# Fitting an antibody to a Bacillus PRD domain

The antibody Fv studied here covers a mostly helical surface of a PRD domain-containing protein from an unclassified Bacillus. That surface mixes hydrophobic side chains with polar and charged ones. All structures and binding changes described here are a model's predictions, not observations.

Target: MNRDDLNERLRVLQFSNTITAEAAQITVKAYGHLTATLSREDILQGEMLFTHLPMALSRLASGENIENPPAQVLQEALNAGYADEARNEVSYIEEQWGRALPDAEKGYLMIHYSLVFQVNTGGETG

Starting antibody: VH: QVQLQQSGAELVKPGASVKLSCKASGYNFKYVDINWVRQRPEQGLEWIGWILLSSTLPQYNEKFKGKATLTTDTSSSTAYMQLSRLTSEDSAVYFCAREQRYYYFDYWGQGTLVTVSA VL: DIVMTQSPATLSVTPGDRVSLSCRASQSNFLGVHWYQQKSHESPRLLIKYSNILESGIPSRFSGSGSGSDFTLSINSVEPEDVGVYYCQNTLNFITTFGAGTKLELK

Here is the predicted structure of the unmutated complex.
Amino acid sequence: MNRDDLNERLRVLQFSNTITAEAAQITVKAYGHLTATLSREDILQGEMLFTHLPMALSRLASGENIENPPAQVLQEALNAGYADEARNEVSYIEEQWGRALPDAEKGYLMIHYSLVFQVNTGGETG
Amino acid sequence: QVQLQQSGAELVKPGASVKLSCKASGYNFKYVDINWVRQRPEQGLEWIGWILLSSTLPQYNEKFKGKATLTTDTSSSTAYMQLSRLTSEDSAVYFCAREQRYYYFDYWGQGTLVTVSA
Amino acid sequence: DIVMTQSPATLSVTPGDRVSLSCRASQSNFLGVHWYQQKSHESPRLLIKYSNILESGIPSRFSGSGSGSDFTLSINSVEPEDVGVYYCQNTLNFITTFGAGTKLELK
């Protein structure tokens, strides 16, 4: 996923009122933060992460809650060796959002970021 | 009660198009993906693509690009799949299935039989 | 794209047998695989999610195991109602792939 792919996806989601303008803006910043962290101009296998993130922020704006991810899946993500990097990206999102994310949304973002870090930093090729 | 109700069987000629529907009920439809799956006679399951029910954002299996077109009507909670330029190889049962951010399909429609015959 | 390879293609068993169905993914991820049962003339039914988590309402004789690229669905005592085709599924970056299926039949 490159910057143009991201912008087109966010445009479609905004046009359908699936995400808010604020969620789109924060997602662009999160993408830029991740590309800088990885020293990459594109994100391998980033489509799932950068679709779920603006939808998560839009749920929070509307007050919707979700169930926690399965504990075993979250533990596998944390054990993949990228927990600190993923936590740093989630903290950046919380700074841009201006408040903490609920545990369920944070858990899913930790899973998605861990997968993306694994693919983009020379973990097992996925 | 969660339900995915699919449209009835279709008998069509080669070269025609058909539009199948999948009406969702019994749950909150926001941020729900509807996936489409083909099963040809005596064959396995083939993923066609998904569409976010609240938007016009589809994703396709490359094999089905140009064959299948996914759309939604959010006011009626209905997903549609149009199959174009039908051939006998398109004769199959077509399922819709729900995915709600968990990467698995927890509810399935009953399937729609499409028969392409000269 | 991920290739999902299931074996055996067909398994003939006697009620009470313990059976194992194999699924191998061409690429691994820690989200694993999901397992479905399809009985004759029915829609698929979710059995197991994330390789080893049993779906609510599914009998405890079903279990899943495996990690990386190799996964197993086990039935510890087959019942006549278990006849059908079993599919494994993976989703990676929104792309969903099913295995070709394992047909379970009784002798």

Numbering is sequential along each chain. At the start, the heavy chain lies against target T18, M55, R59 and H112, while the light chain covers target E47, P70, V73 and L115. Each round alters the working design, the best so far, and is compared with it.

## Round 1: heavy-chain S54Q and S55H

With S54Q and S55H in CDR-H2, predicted affinity decreases. Heavy-chain S54 hydrogen-bonds to target T18, whereas the glutamine only grazes it, and the histidine merely brushes target S16. Replacing both small serines may leave this polar edge without a well-placed partner. Both changes are dropped.

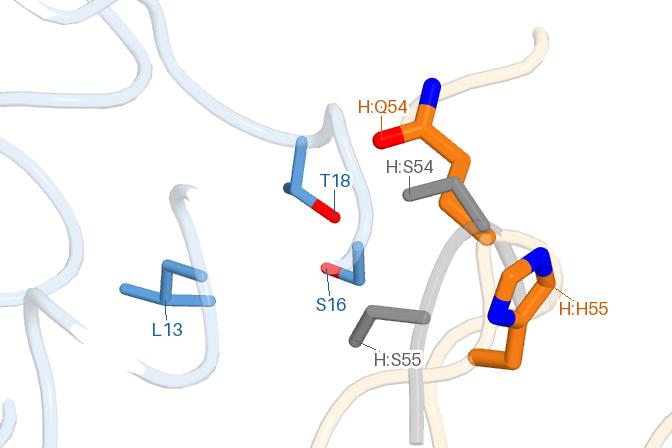
Heavy-chain S54Q and S55H near target L13, S16 and T18, with old side chains gray, new ones orange and target residues blue. The close-ups each come from a single predicted structure, whose polar contacts are dashed; a bond that most other predictions lack is treated as absent in the text.

## Round 2: heavy-chain Y102L

Y102L in CDR-H3 decreases predicted affinity. Leucine keeps the tyrosine's contact with target Y108 and adds I111, but neighboring heavy-chain Y103 loses its hydrogen bond to target H112, and light-chain I53 leaves target P70. The ring may help position its surroundings, and it stays.

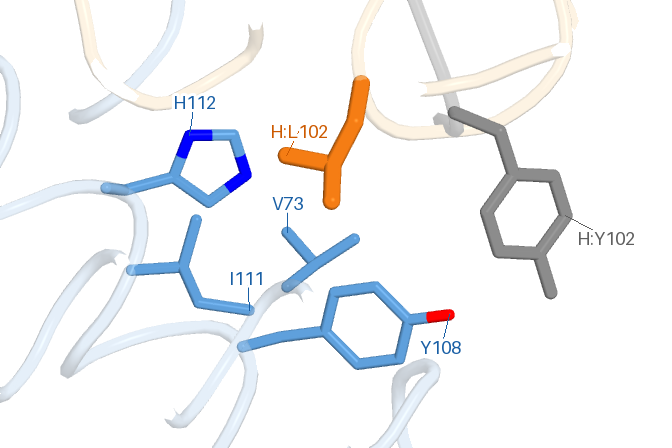
Heavy-chain Y102L near target V73, Y108, I111 and H112, with the old binder laid onto the new pose.

## Round 3: heavy-chain P58T and R101H

Predicted affinity increases with P58T in CDR-H2 and R101H in CDR-H3. The arginine rests against target I66 but brings its positive charge close to target R59. The mostly neutral histidine makes no lasting contact, nor does either residue at heavy-chain 58. Relief of repulsion is a plausible cause, though neither change is tested alone. Both enter the working design.

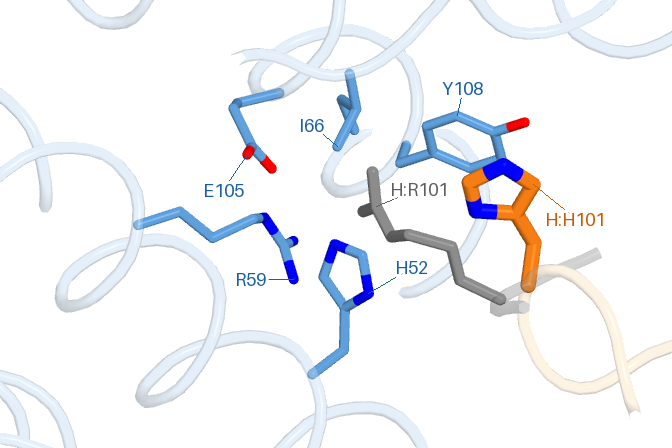
Heavy-chain R101H with target H52, R59, I66, E105 and Y108.

## Round 4: light-chain Y50L and I53L

Pairing Y50L and I53L in CDR-L2 decreases predicted affinity sharply. Both original residues touch target P70, and neither leucine does, although the one at 50 still meets target V73. Heavy-chain Y103 also loses its bond to target H112. Uncovering the proline probably contributes, and the pair is discarded.

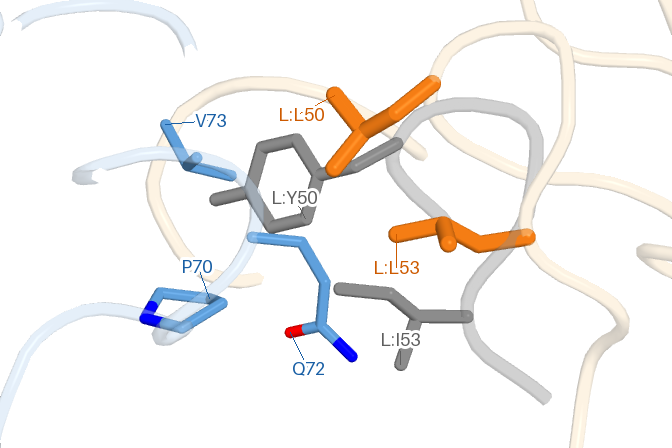
Light-chain Y50L and I53L beside target P70, Q72 and V73.

## Round 5: light-chain E55Q and F94D

E55Q in CDR-L2 and F94D in CDR-L3 together decrease predicted affinity. Light-chain 55 stays clear of the target. The aspartate forms a salt bridge with target R9 but gives up the phenylalanine's contacts with target M48 and T51, and light-chain N93 loses its bonds to target E47. An acid seems poorly suited beside that glutamate. Neither change is kept.

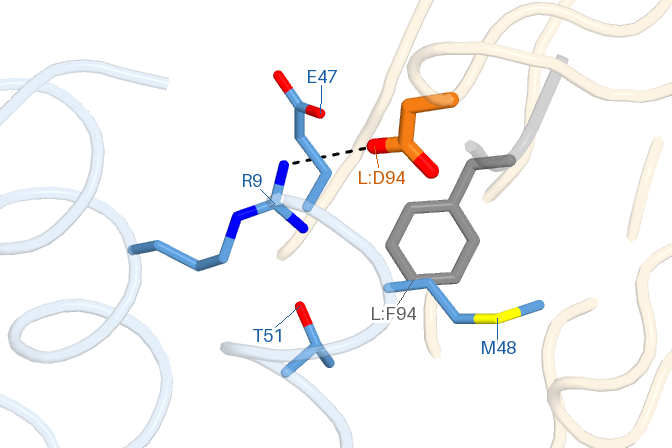
Light-chain F94D among target R9, E47, M48 and T51.

## Round 6: light-chain L31W

L31W in CDR-L1 increases predicted affinity. Leucine touches target L115, while tryptophan spreads across target V73, Y108, I111 and H112. Its broad ring likely fills a largely hydrophobic space that leucine cannot. Light-chain N52 also gains a hydrogen bond to target Q72, and light-chain L92 meets target L115. The tryptophan is carried forward.

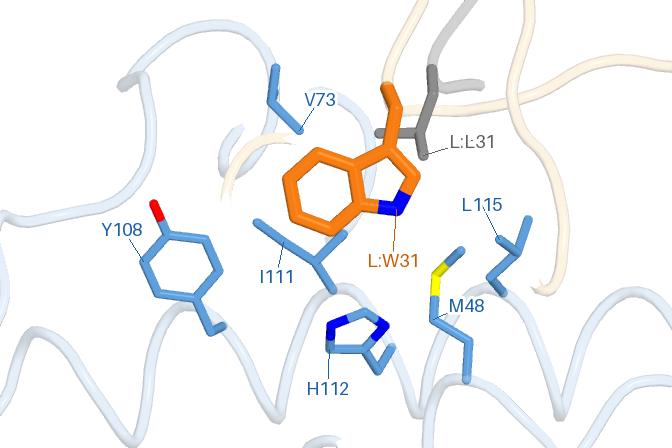
Light-chain L31W with target M48, V73, Y108, I111, H112 and L115.

## Round 7: light-chain N93F

Predicted affinity decreases with N93F in CDR-L3. The asparagine hydrogen-bonds to target E47 and to the backbone of E47 and M48. Phenylalanine reaches target L115 and V119, but its ring cannot make those bonds, and the new hydrophobic contact apparently fails to compensate. Asparagine remains.

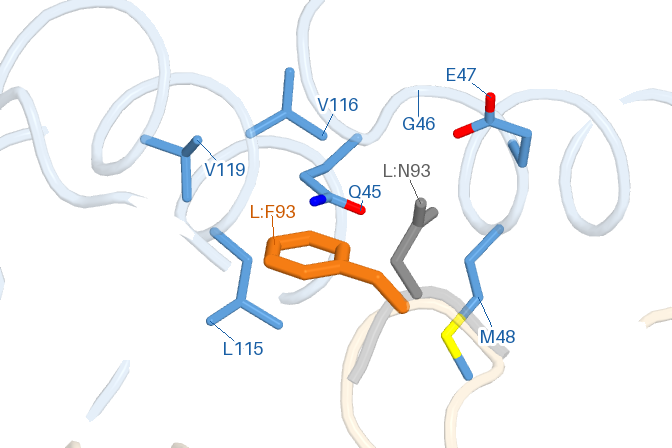
Light-chain N93F near target Q45, G46, E47, M48, L115, V116 and V119.

## Round 8: light-chain S28A and N52D

S28A in CDR-L1 and N52D in CDR-L2 leave predicted affinity about the same. Alanine, like serine, only skims target L115 and Q118, and aspartate preserves the hydrogen bond to target Q72. The working design stands.

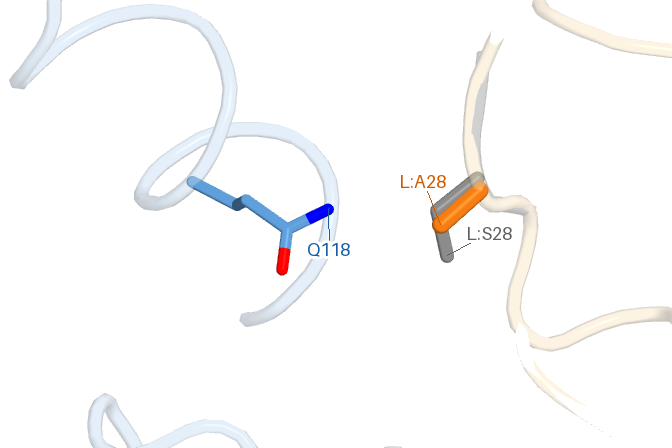
Light-chain S28A beside target Q118.

## Round 9: heavy-chain D33F

With D33F in CDR-H1, predicted affinity increases. The aspartate has no persistent partner on the target, whereas phenylalanine lies against target M55. Methionine's nonpolar side chain suits an aromatic ring, which probably explains the gain. Heavy-chain K30 and Y31 also pick up contact with target T18. The change joins the working design.

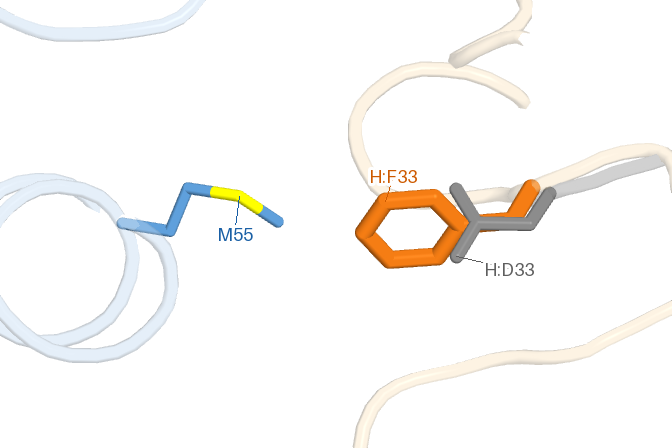
Heavy-chain D33F beside target M55.

## Round 10: light-chain Y50L

On its own, Y50L in CDR-L2 decreases predicted affinity. This time leucine keeps target P70 and loses V73, the reverse of round 4. It appears too small to span both as tyrosine does, so tyrosine stays.

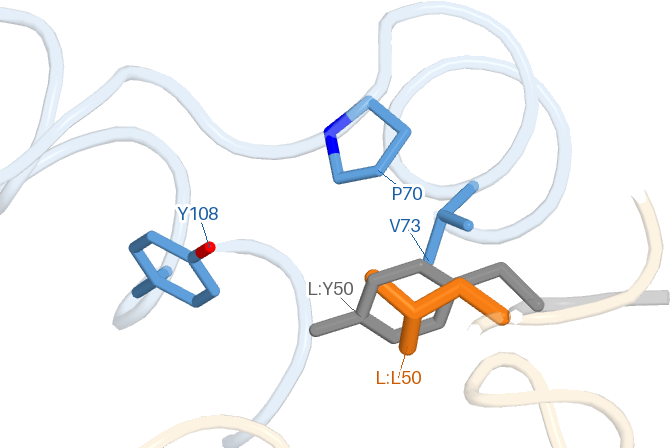
Light-chain Y50L with target P70, V73 and Y108.

## Round 11: heavy-chain Y103Q

Predicted affinity is roughly unchanged by Y103Q in CDR-H3. Glutamine loses the tyrosine's bond to target H112 and hardly reaches M48. Its neighbors may compensate: heavy-chain H101 bonds to target Y108, and heavy-chain Y102 bonds to target H52 and touches H112. The change is not adopted.

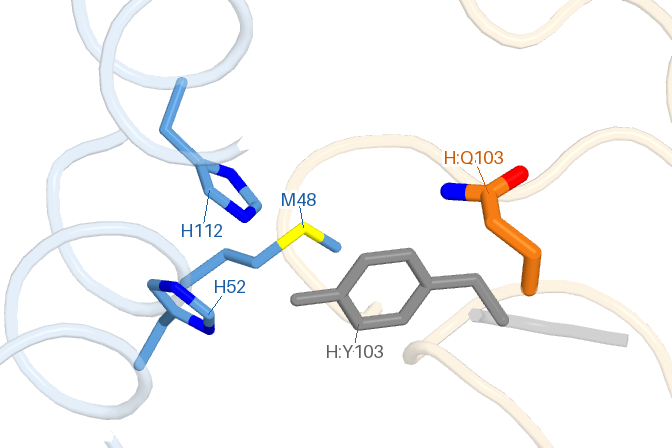
Heavy-chain Y103Q near target M48, H52 and H112.

## Round 12: heavy-chain S54L

S54L in CDR-H2 has little effect on predicted affinity. The hydrogen bond to target T18 disappears, but heavy-chain S55 forms one with target S16, a fallback missing in round 1. Either serine may suffice, and both are retained.

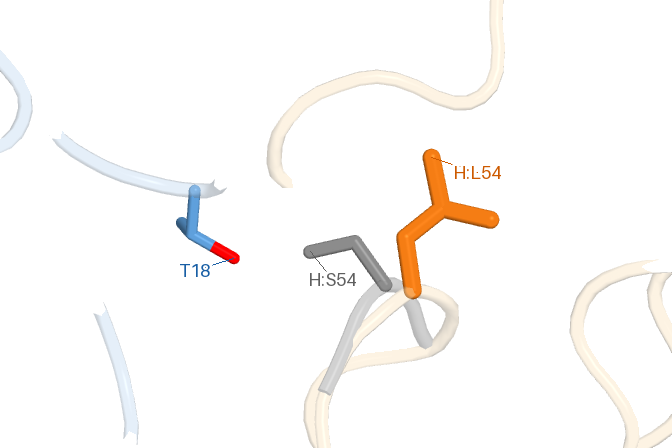
Heavy-chain S54L beside target T18.

## Round 13: light-chain Y50F and N52S

Predicted affinity holds steady with Y50F and N52S in CDR-L2. Phenylalanine still spans target P70 and V73, suggesting that the ring matters more than the hydroxyl. Serine maintains the bond to target Q72, and heavy-chain Y102 gains one to target R59. Neither change is carried forward.

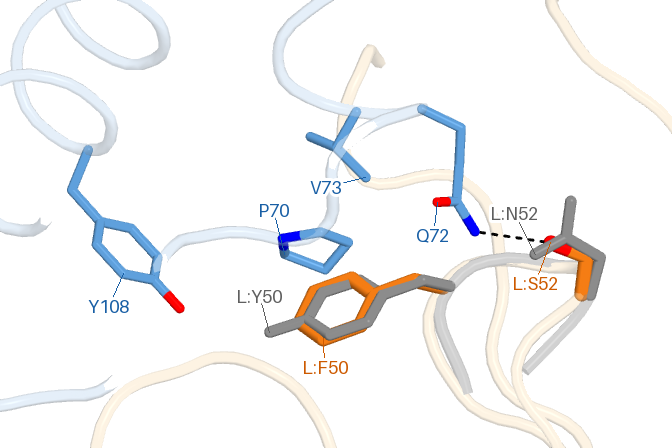
Light-chain Y50F and N52S with target P70, Q72, V73 and Y108.

## Round 14: heavy-chain H101G and light-chain E55Q

Combining H101G in CDR-H3 with E55Q in CDR-L2 leaves predicted affinity about level. Glycine forfeits only a glancing contact with target I66, and light-chain 55 again touches nothing on the target. This points to F94D as the likelier cause of the loss in round 5. The working design is unaltered.

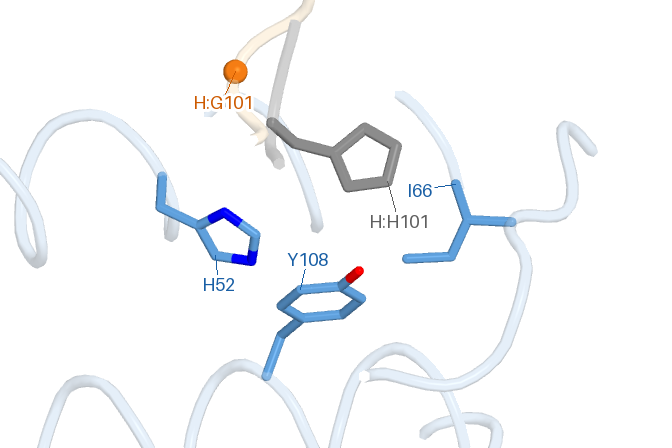
Heavy-chain H101G near target H52, I66 and Y108.

## Round 15: heavy-chain H101A

H101A in CDR-H3 makes no clear difference to predicted affinity. Alanine stays out of reach of target I66. Since histidine, glycine and alanine fare alike, any benefit here in round 3 probably comes from removing arginine. Histidine stays.

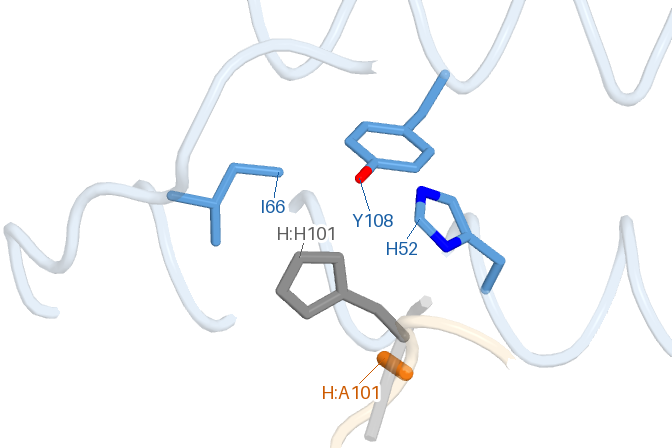
Heavy-chain H101A near target H52, I66 and Y108.

## Round 16: heavy-chain K30V and light-chain Q27R

With K30V in CDR-H1 and Q27R in CDR-L1, predicted affinity is essentially unchanged. Valine drops the lysine's contact with target T18, and arginine, like glutamine, just grazes target Q45. Both positions seem peripheral, and neither change is kept.

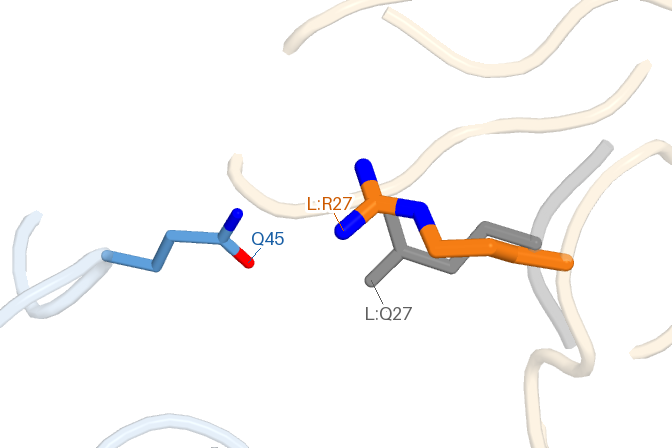
Light-chain Q27R beside target Q45.

## The resulting design

The best design carries heavy-chain D33F, P58T and R101H with light-chain L31W. Its predicted affinity is far higher than the starting antibody's, and its interface is modelled with confidence.

Final antibody: VH: QVQLQQSGAELVKPGASVKLSCKASGYNFKYVFINWVRQRPEQGLEWIGWILLSSTLTQYNEKFKGKATLTTDTSSSTAYMQLSRLTSEDSAVYFCAREQHYYYFDYWGQGTLVTVSA VL: DIVMTQSPATLSVTPGDRVSLSCRASQSNFWGVHWYQQKSHESPRLLIKYSNILESGIPSRFSGSGSGSDFTLSINSVEPEDVGVYYCQNTLNFITTFGAGTKLELK

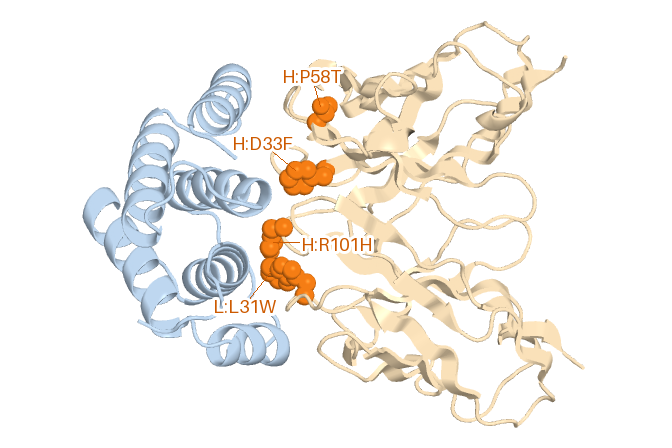
The final complex, with the target pale blue, the binder pale orange and side chains that differ from the start as orange spheres.

## What this target wants

The predictions favor aromatic rings over the target's hydrophobic patches: tryptophan at light-chain 31 against target V73, Y108, I111 and H112, phenylalanine at heavy-chain 33 against target M55, and tyrosine or phenylalanine at light-chain 50 across target P70 and V73. Light-chain F94 appears to suit target M48 and T51. Light-chain F30 and heavy-chain Y31 also make broad contacts, though neither is varied.

Polar sites favor hydrogen-bonding partners, chiefly light-chain N93 at target E47 and the M48 backbone. Asparagine, aspartate or serine at light-chain 52 can each meet target Q72, and keeping a serine at heavy-chain 54 or 55 seems useful near target S16 and T18.

The predictions argue against leucine at light-chain 50 or heavy-chain 102 and phenylalanine at light-chain 93. More tentatively, they disfavor an acid at light-chain 94, beside target E47, and a positive charge at heavy-chain 101, beside target R59.